# Tuning an antibody Fv against Immunity protein 50

The target is Immunity protein 50 from Cytophagales, or possibly one domain of it.

Target sequence: MEIELEELLSNYVVGDGQISTLKINLDYHDDSKSTTTVELFIRKRAKKDKLEKCKIELQFEKVIEVGISEDFGSSYYSDITLVKQENGSYYFSLDPYGNTGQPHADDNLVITAKSLYIHIEGKKAASDIKS

Starting Fv, with VH and VL each numbered sequentially: VH: QVQLQQSGAELVKPGASVKLSCKASGYDFTDHHMYWVKQRPGQGLEWIGEIKPSSGRTNFNEKFKSKATLTVDKSSSTAYMQLSSLTSEDSAVYYCTRRDLEYYWGQGTLVTVSA VL: DIQMTQSPASLSVSVGETVTITCRASENIQYKLAWYQQKQGKSPQLLVYAANVLFDGVPSRFSGSGSGTQYSLKINSLQSEDFGSYYCQHNYGRPVTFGGGTKLEIK

The predicted pose of the binder on its target:
């Protein structure tokens, strides 16, 4: 199910989650075909002030930049920056410096792209969310 | 169960340094940031800083940047905080707490700086 | 820095009463707020995280609410074990900051 960025940020708890997959597909001949897909285990706000585990897919298209220094020591992340910038592009980091909610030069795990599509996985594999 | 076991009380002289420990169990130590928090009587709680155990990267409250040094030993699942150039203002209880949505706290370490 | 203004600073109430403690953040903290209880001589204990989610084992008479810059902890039908100090904490930005605390005392 596709959702808007505003719904993700208001109805979900996107921080303190777990990276499921990170796929990078860069087309050096035609950068409009470059994509990056990030799958995360996060939480949805549910009735009775509870959190439900869910899985999301962030599909970045027309990728401008990928900046990753990753040691694969943990799939867990604490802070997240995910914003639509003034120029209309999307800025994403799972290892932000200073956790200001805004882009920073020292951020790690950075993806910048012209387009972002957000898909919530249906209730098929809820038992596999966060061991 | 998640547990954070902190080192015992310290009685130290002004100008000295002290190194406090926080041993984690019940979870994978490298998965979550560790915070350190100061509490003086009557002054509430102050966040000193944080460390990401997987990388050793730190971030500090500016007030404590020259006072505290944070390190980890991944093989022993232990976080450390060294406090330098101690003064009476450093007399407090110091807590470690594991960052997640659900915060778990150590029992605290009393540091007393006495001339 | 994000300032957390907690009120009241102290409150004298009787068992069975309902209490509300508030925290105002100097900017929108997007539900990234926790509430703690601290008994004399003990470490802080988590009550509520993500603004309104009750930590496992915390009695249902505790509830958190709020959004944006305004957040509250409510204690219904106060029990004798509920007296102590209460703190809010944001985790939206750096430095992480706490409210000034609320001392809840027996009237």
């Amino acid at each position: 199910m596709e959702i808007e960025l505003e719904e993700l940020l208001s109805n979900y708890v996107v921080g303190d989650g777990q990276i499921s997959t990170l796929k990078i597909n860069l087309d050096y001949h035609d950068d409009s075909k470059s994509t990056t897909t990030v799958e995360l285990f996060i939480r949805k706000r549910a009735k009775k002030d509870k959190l439900e585990k869910c899985k999301i897919e962030l599909q970045f298209e027309k990728v401008i930049e990928v900046g990753i220094s990753e040691d694969f020591g943990s799939s867990y992340y604490s802070d997240i920056t995910l914003v639509k910038q003034e120029n209309g592009s999307y800025y994403f980091s799972l290892d932000p410096y200073g956790n200001t909610g805004q882009p920073h030069a020292d951020d790690n795990l950075v993806i910048t792209a012209k387009s972002l599509y957000i898909h919530i996985e249906g209730k098929k594999a809820a038992s596999d969310i966060k061991s | 169960q998640v547990q954070l076991q902190q080192s015992g009380a310290e009685l130290v002289k002004p100008g000295a340094s002290v190194k406090l420990s926080c041993k984690a169990s019940g979870y994978d130590f490298t998965d979550h940031h560790m915070y350190w928090v100061k509490q003086r009587p009557g002054q509430g709680l102050e966040w000193i800083g944080e460390i990401k155990p997987s990388s050793g990267r730190t971030n500090f409250n500016e007030k404590f940047k020259s006072k505290a040094t944070l390190t980890v030993d991944k093989s022993s699942s232990t976080a450390y905080m060294q406090l330098s150039s101690l003064t009476s203002e450093d007399s407090a209880v110091y807590y470690c707490t594991r960052r997640d949505l659900e915060y778990y706290w150590g029992q605290g370490t009393l540091v007393t700086v006495s001339a | 820095d994000i300032q957390m203004t907690q009120s009241p600073a102290s409150l004298s109430v009787s068992v069975g009463e309902t209490v509300t403690i508030t925290c105002r953040a100097s900017e929108n903290i997007q539900y990234k707020l926790a509430w703690y209880q601290q008994k004399q001589g003990k470490s802080p204990q988590l009550l509520v995280y993500a603004a309104n989610v009750l930590f496992d084992g915390v009695p249902s008479r505790f509830s958190g609410s709020g959004s944006g810059t305004q957040y509250s902890l409510k204690i219904n039908s106060l029990q004798s074990e509920d007296f102590g100090s209460y703190y809010c904490q944001h985790n939206y930005g750096r430095p992480v900051t706490f409210g000034g605390g609320t001392k809840l005392e027996i009237k």

All structures and binding changes here come from a model's assessment of each variant's interface, so they are computed rather than measured.

## Step 1: VL Asn52Tyr

VL Asn52, in CDR-L2, hydrogen bonds to the target's Arg45 and Asp49 and rests against the latter. The predicted affinity conferred by Asn52Tyr trails that of the starting Fv, which remains the working design.

Tyrosine still touches Asp49, but the hydrogen bonds are gone. A compact amide can both donate and accept at close range, which probably suits these oppositely charged partners better than a long ring.

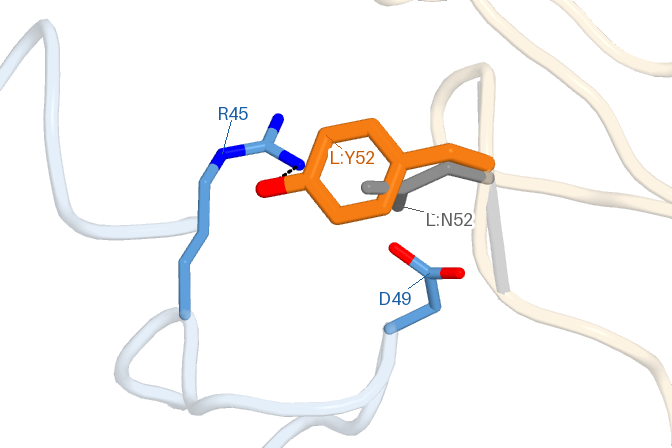
VL Asn52Tyr beside Arg45 and Asp49, with the old side chain gray, the new one orange and target residues blue. Each close-up shows one of several predicted models, with close polar atoms joined by dashes; the discussion ignores those that don't recur across predictions.

## Step 2: VH Arg99Lys/VL Tyr31Arg

VH Arg99, in CDR-H3, forms salt bridges with the target's Asp16 and Asp79 and hydrogen bonds to the Ser78 backbone. VL Tyr31, in CDR-L1, lies against the target's Arg45. Predicted binding improves after the two substitutions, and both enter the working design.

VH Lys99 keeps the salt bridges, while VH His33 trades a hydrogen bond with Ser78 for packing. VL Arg31 leans on Arg45 despite their shared charge. These contacts don't readily explain the gain, and neither substitution can claim it alone.

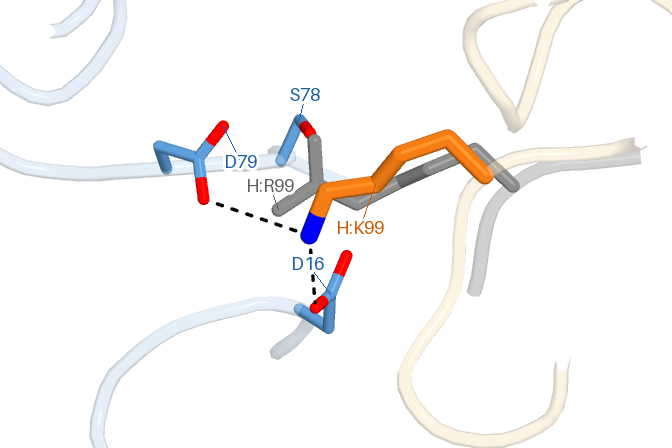
VH Arg99Lys with the target's Asp16, Ser78 and Asp79.

## Step 3: VH Asp31Trp/VL Val53Leu

VH Asp31, in CDR-H1, hydrogen bonds to the target's Ser74 and sits against Tyr76. VL Val53, in CDR-L2, touches the target's Leu51. The predicted outcome is a large loss of affinity, and the pair is dropped.

Tryptophan covers Ser74 and Tyr76 without the hydrogen bond, and leucine extends to Asp49. VH His33 and Lys99 lose packing, although VL gains hydrogen bonds to the target's Asn99. The extra bulk may shift how the Fv sits.

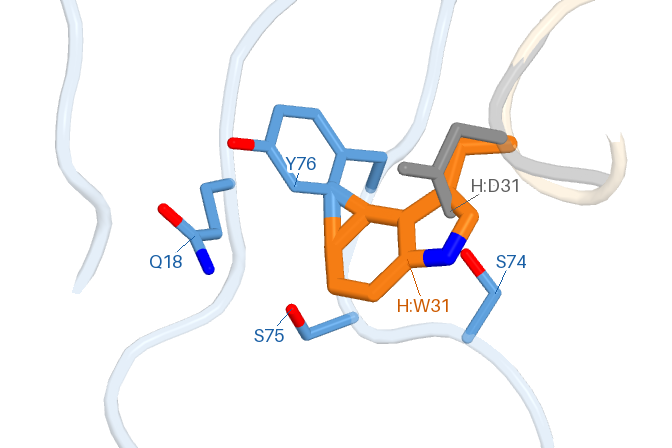
VH Asp31Trp with the target's Gln18, Ser74, Ser75 and Tyr76.

## Step 4: VH His32Tyr/VL Arg31Tyr

VH His32, in CDR-H1, only grazes the target's Tyr76, while VL Arg31 lies along Arg45. Compared with the working design, this variant shows a loss of predicted affinity and is set aside.

VH Tyr32 reaches the target's Lys130, which also pairs with VH Asp100, but VH His33 slips off Ser78. The restored VL Tyr31 meets Arg45 again. Either tyrosine could be responsible.

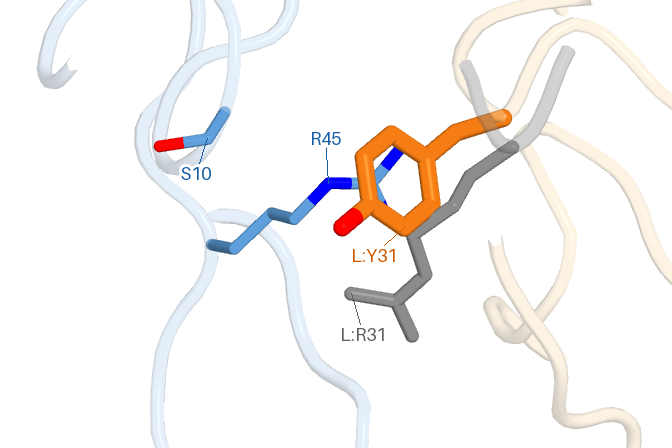
VL Arg31Tyr with the target's Ser10 and Arg45.

## Step 5: VH Thr30Leu/VL Asn91Arg

VH Thr30, in CDR-H1, brushes the target's Ser74, and VL Asn91, in CDR-L3, lightly touches Asp79 and Asn99. The model says the substitutions weaken the interface, so neither stays.

Leucine remains peripheral, and arginine finds no lasting partner, even with Asp79 nearby. Accommodating a long, unpaired charge may be the cost.

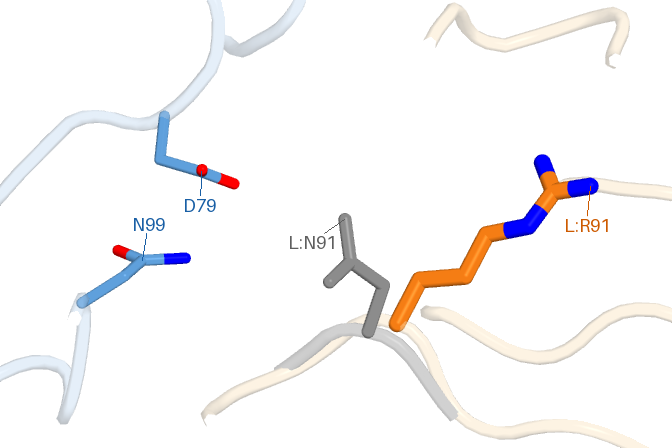
VL Asn91Arg with the target's Asp79 and Asn99.

## Step 6: VL Gly93Leu

VL Gly93, in CDR-L3, makes only glancing contact with the target's Asn99. Gly93Leu is a predicted improvement and joins the working design.

Leucine packs against the target's Thr100, which glycine has no side chain to reach. This lone substitution probably helps by adding nonpolar contact, and it may also steady the loop.

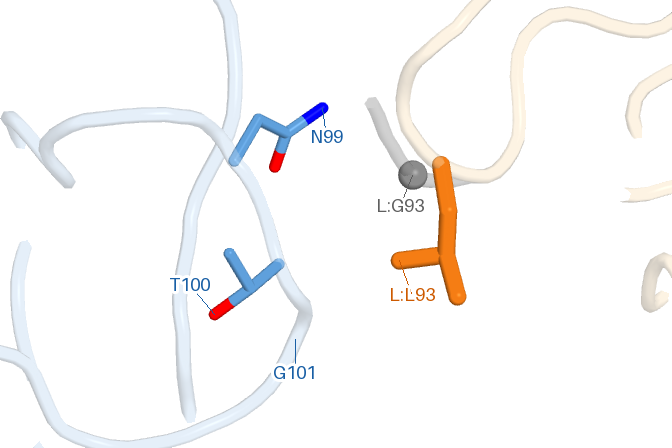
VL Gly93Leu with the target's Asn99, Thr100 and Gly101.

## Step 7: VH Asp31Leu/His33Thr

In CDR-H1, VH Asp31 holds the target's Ser74 and Tyr76, and VH His33 rests on Ser78. The predicted affinity conferred by this pair falls far below that of the working design, and it is discarded.

The model cannot place the variant reliably, so its contacts are unknown. Leucine cannot make aspartate's hydrogen bond, and threonine may be too short for Ser78.

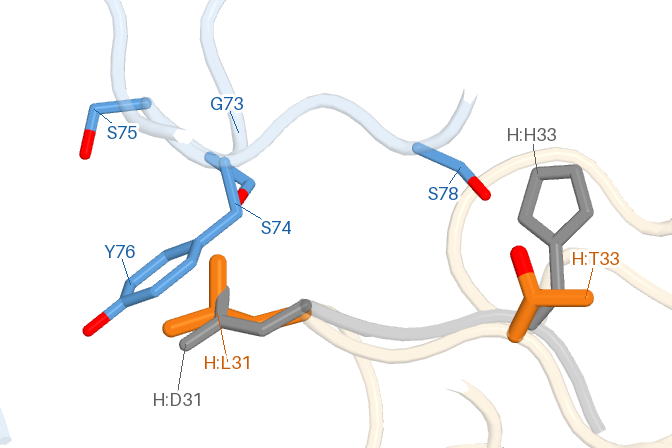
VH Asp31Leu/His33Thr laid onto the earlier design's pose, near the target's Gly73, Ser74, Ser75, Tyr76 and Ser78.

## Step 8: VH Asp31Val/VL Arg31Tyr

VH Asp31 bonds to the target's Ser74. VL Arg31, still alongside Arg45, by now also hydrogen bonds to the target's Ser10 backbone. Predicted binding after these substitutions is sharply reduced, and the working design stands.

Again no trustworthy pose emerges. The VL reversion also appears in the milder loss of step 4, so removing the aspartate plausibly adds to the damage.

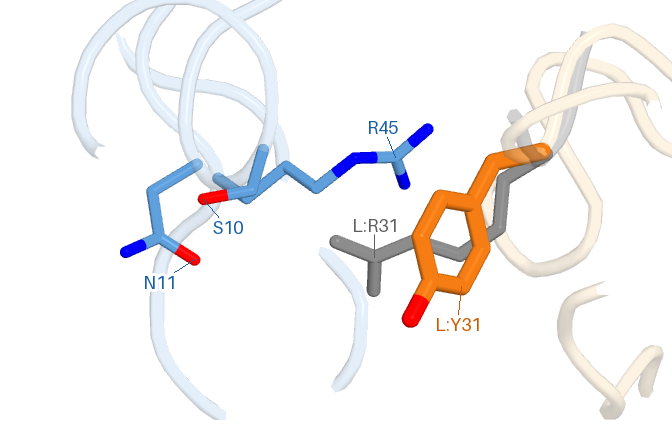
VL Arg31Tyr laid onto the earlier design's pose, near the target's Ser10, Asn11 and Arg45.

## Step 9: VH Asp31Arg/VL Arg31Tyr

The same positions change, this time reversing the charge that faces the target's Ser74 and Tyr76. The predicted outcome is a large loss of affinity, and nothing is carried forward.

The binding mode is too uncertain to interpret. A long cation appears to replace VH Asp31 no better than valine does, at least alongside VL Tyr31.

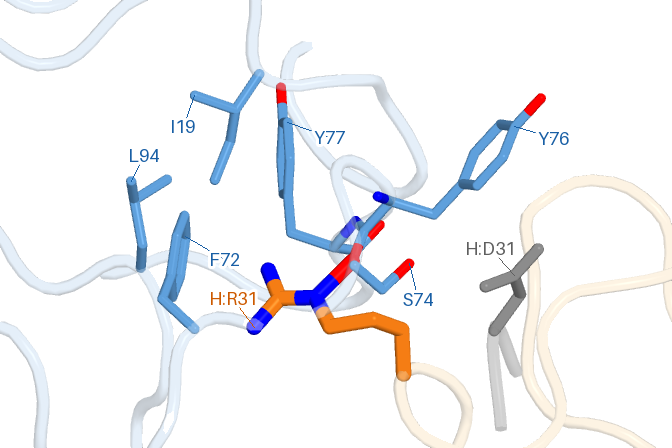
VH Asp31Arg with the target's Ile19, Phe72, Ser74, Tyr76, Tyr77 and Leu94.

## Step 10: VH Asp100Gly

VH Asp100, in CDR-H3, sits close to a like charge, the target's Asp16. Compared with the working design, Asp100Gly shows essentially no change in predicted affinity, so aspartate stays.

Glycine removes the repulsion and just skims Asp16 and Tyr76. However, VH His33 loses its packing on Ser78, and VH Leu101 loses Val13. The effects may cancel, or the repulsion may be minor.

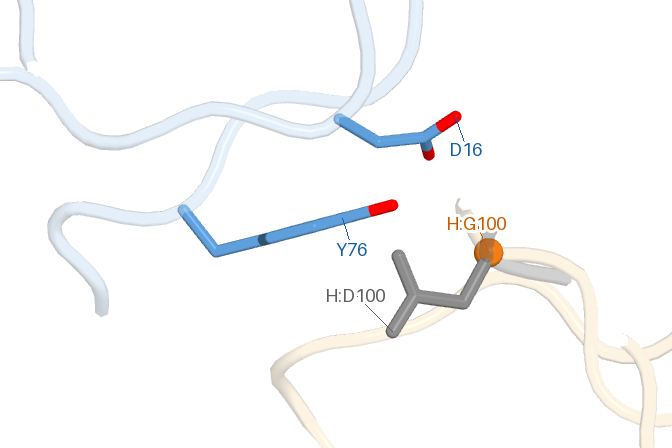
VH Asp100Gly with the target's Asp16 and Tyr76.

## Step 11: VH Lys99Asp/VL Arg94Ala

VH Lys99 bridges the target's Asp16 and Asp79 and hydrogen bonds to Ser78. VL Arg94, in CDR-L3, also pairs with Asp79 and touches the target's Asn99. The model says this combination weakens the interface, and it is not kept.

VH Asp99 retains the Ser78 bond but confronts Asp16 with another negative charge. VL Ala94 forms a backbone-to-backbone hydrogen bond with Asn99. Stripping both cations from this acidic patch is the likely problem.

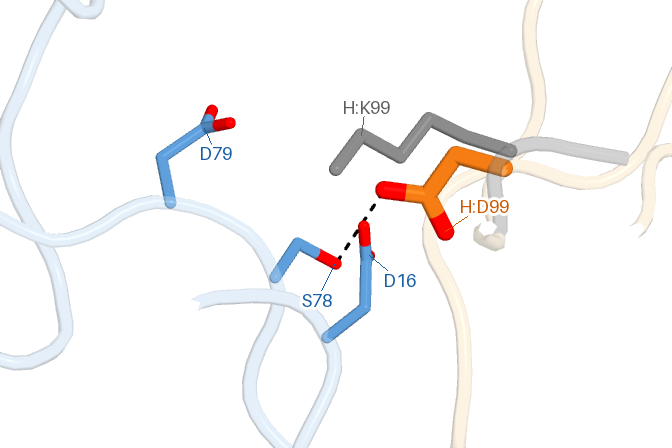
VH Lys99Asp with the target's Asp16, Ser78 and Asp79.

## Step 12: VH Tyr103Phe/VL Arg94Ser

VH Tyr103, in CDR-H3, has no regular contact with the target, while VL Arg94 engages Asp79 and Asn99. The prediction is an improvement, and both substitutions enter the working design.

Phenylalanine stays clear of the target too. Serine gives up the salt bridge, but its backbone bonds to that of the target's Asn99, and VL Leu93 now packs on that residue. VH Leu101 loses contact with Asp16. A snugger CDR-L3 may explain the gain, though an indirect effect of phenylalanine is possible. Since VL Arg94 is dispensable here, the loss in step 11 more likely comes from VH Lys99Asp.

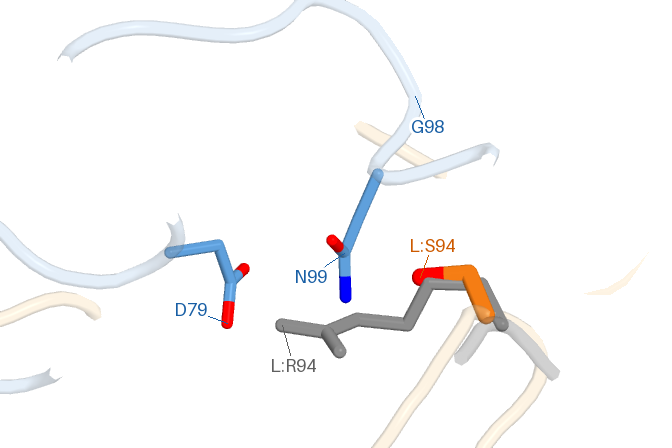
VL Arg94Ser with the target's Asp79, Gly98 and Asn99.

## Step 13: VH Asp31Tyr/Arg57Asn

VH Asp31 contacts the target's Ser74 and Tyr76. VH Arg57, in CDR-H2, forms a salt bridge with Asp95 and lies against Tyr97. The predicted affinity conferred by these substitutions trails that of the working design, and they are dropped.

Tyrosine provides packing without the Ser74 hydrogen bond, and the shorter, neutral asparagine loses hold of the target. Either missing polar interaction could account for the decline.

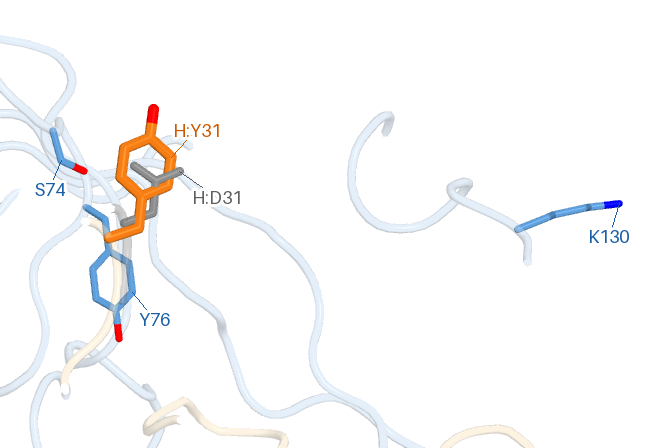
VH Asp31Tyr with the target's Ser74, Tyr76 and Lys130.

## Step 14: VH His33Lys/VL Ser94Gln

VH His33 rests on the target's Ser78, and VL Ser94 bonds to Asn99 through its backbone. Predicted binding after these substitutions is about unchanged, so the working design stays.

Lysine keeps Ser78 and adds a salt bridge to Asp79. Glutamine preserves the backbone bond and touches Gly98 and Asn99, while VL Leu93 loses Asn99. With VH Lys99 already serving Asp79, another cation may add little.

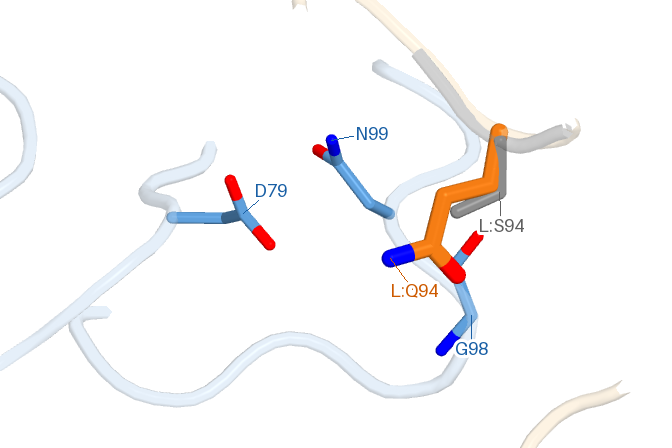
VL Ser94Gln with the target's Asp79, Gly98 and Asn99.

## Step 15: VH Asp100Ala/VL Ser94Gln

VH Asp100 faces the target's Asp16, and VL Ser94 adjoins its Asn99. The predicted outcome is no real change in affinity, and neither substitution is adopted.

Alanine barely reaches Asp16 and Tyr76, and glutamine repeats its contacts from step 14. Together with step 10, this suggests that the neighboring aspartates cost little.

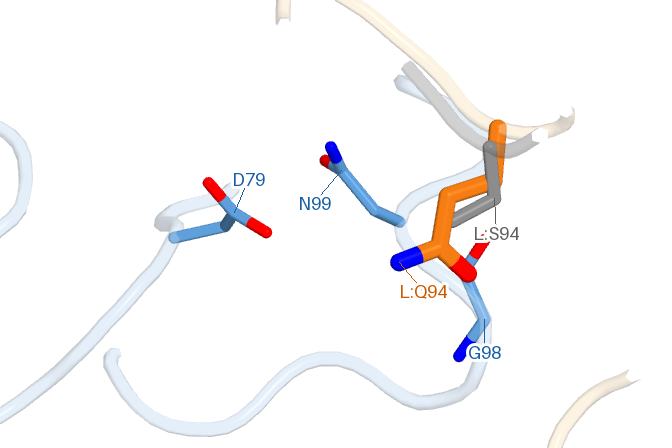
VL Ser94Gln beside the target's Asp79, Gly98 and Asn99.

## Step 16: VL Arg31Gly

VL Arg31 bonds to the target's Ser10 backbone and lies against Arg45. Compared with the working design, Arg31Gly shows about the same predicted affinity, and arginine is retained.

Glycine's backbone hydrogen bonds to Arg45. This new bond and the relief of charge repulsion may offset the lost contacts. Any benefit at this position in step 2 may therefore come from removing tyrosine.

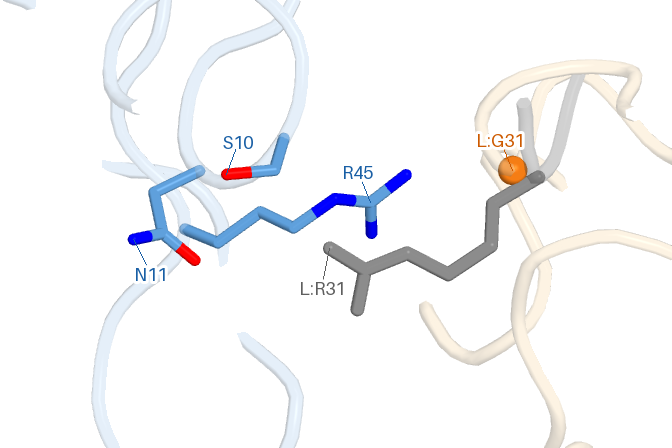
VL Arg31Gly with the target's Ser10, Asn11 and Arg45.

## Step 17: VH Asp28Phe/Leu101Lys

VH Asp28, in CDR-H1, makes no consistent target contact, while VH Leu101, in CDR-H3, nestles against the target's Val13 and Arg43. The model says the pair weakens the interface, and it is set aside.

Phenylalanine finds no partner. Lysine loses leucine's packing and brings a positive charge close to Arg43, which is the likelier cause. VH Lys99 also packs less well on Asp16.

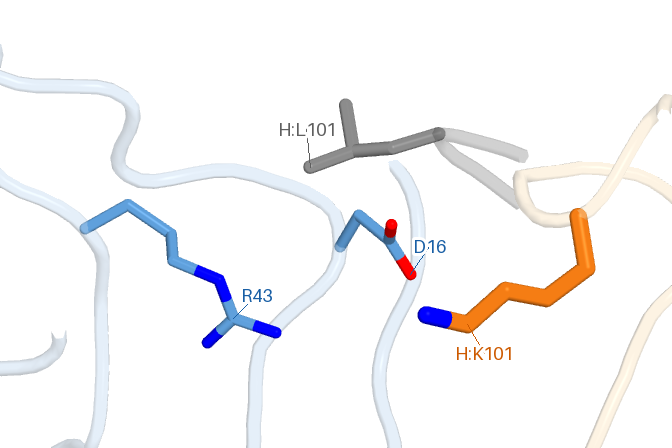
VH Leu101Lys near the target's Asp16 and Arg43, with the old binder laid onto the new pose.

## The resulting design

The best design is the one from step 12, carrying VH Arg99Lys/Tyr103Phe and VL Tyr31Arg/Gly93Leu/Arg94Ser. It is predicted to bind far better than the starting Fv, and its interface is modelled with confidence.

Final sequence: VH: QVQLQQSGAELVKPGASVKLSCKASGYDFTDHHMYWVKQRPGQGLEWIGEIKPSSGRTNFNEKFKSKATLTVDKSSSTAYMQLSSLTSEDSAVYYCTRKDLEFYWGQGTLVTVSA VL: DIQMTQSPASLSVSVGETVTITCRASENIQRKLAWYQQKQGKSPQLLVYAANVLFDGVPSRFSGSGSGTQYSLKINSLQSEDFGSYYCQHNYLSPVTFGGGTKLEIK

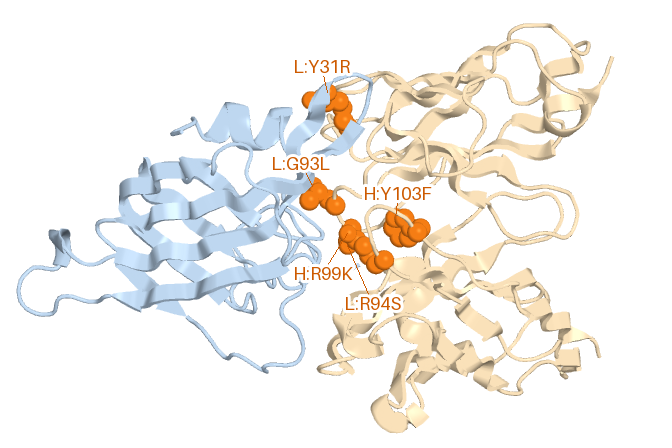
The final complex, with the target pale blue, the binder pale orange and side chains that differ from the start as orange spheres.

## What this target wants

The predictions favor positive charge facing the target's aspartates: VH Lys99 at Asp16 and Asp79, and VH Lys52 and Arg57 at Asp95, though Lys52 is never varied. Crowding more cations around Asp79 brings no evident benefit.

They also favor short polar side chains, with VL Asn52 at the target's Arg45 and Asp49, and VH Asp31 at Ser74. Every variant replacing that aspartate fares worse, usually much worse, although each carries a second substitution.

Leucine suits VL 93, against the target's Asn99 and Thr100, and appears to suit VH 101, against Val13 and Arg43. VL 94 binds through its backbone and accepts serine or glutamine. VH 100 tolerates glycine or alanine, and VL 31 tolerates glycine.

The predictions argue against an acid at VH 99, a cation at VH 101, tyrosine at VL 52 and perhaps VL 31, and more broadly against trading a short side chain's hydrogen bonds for bulk.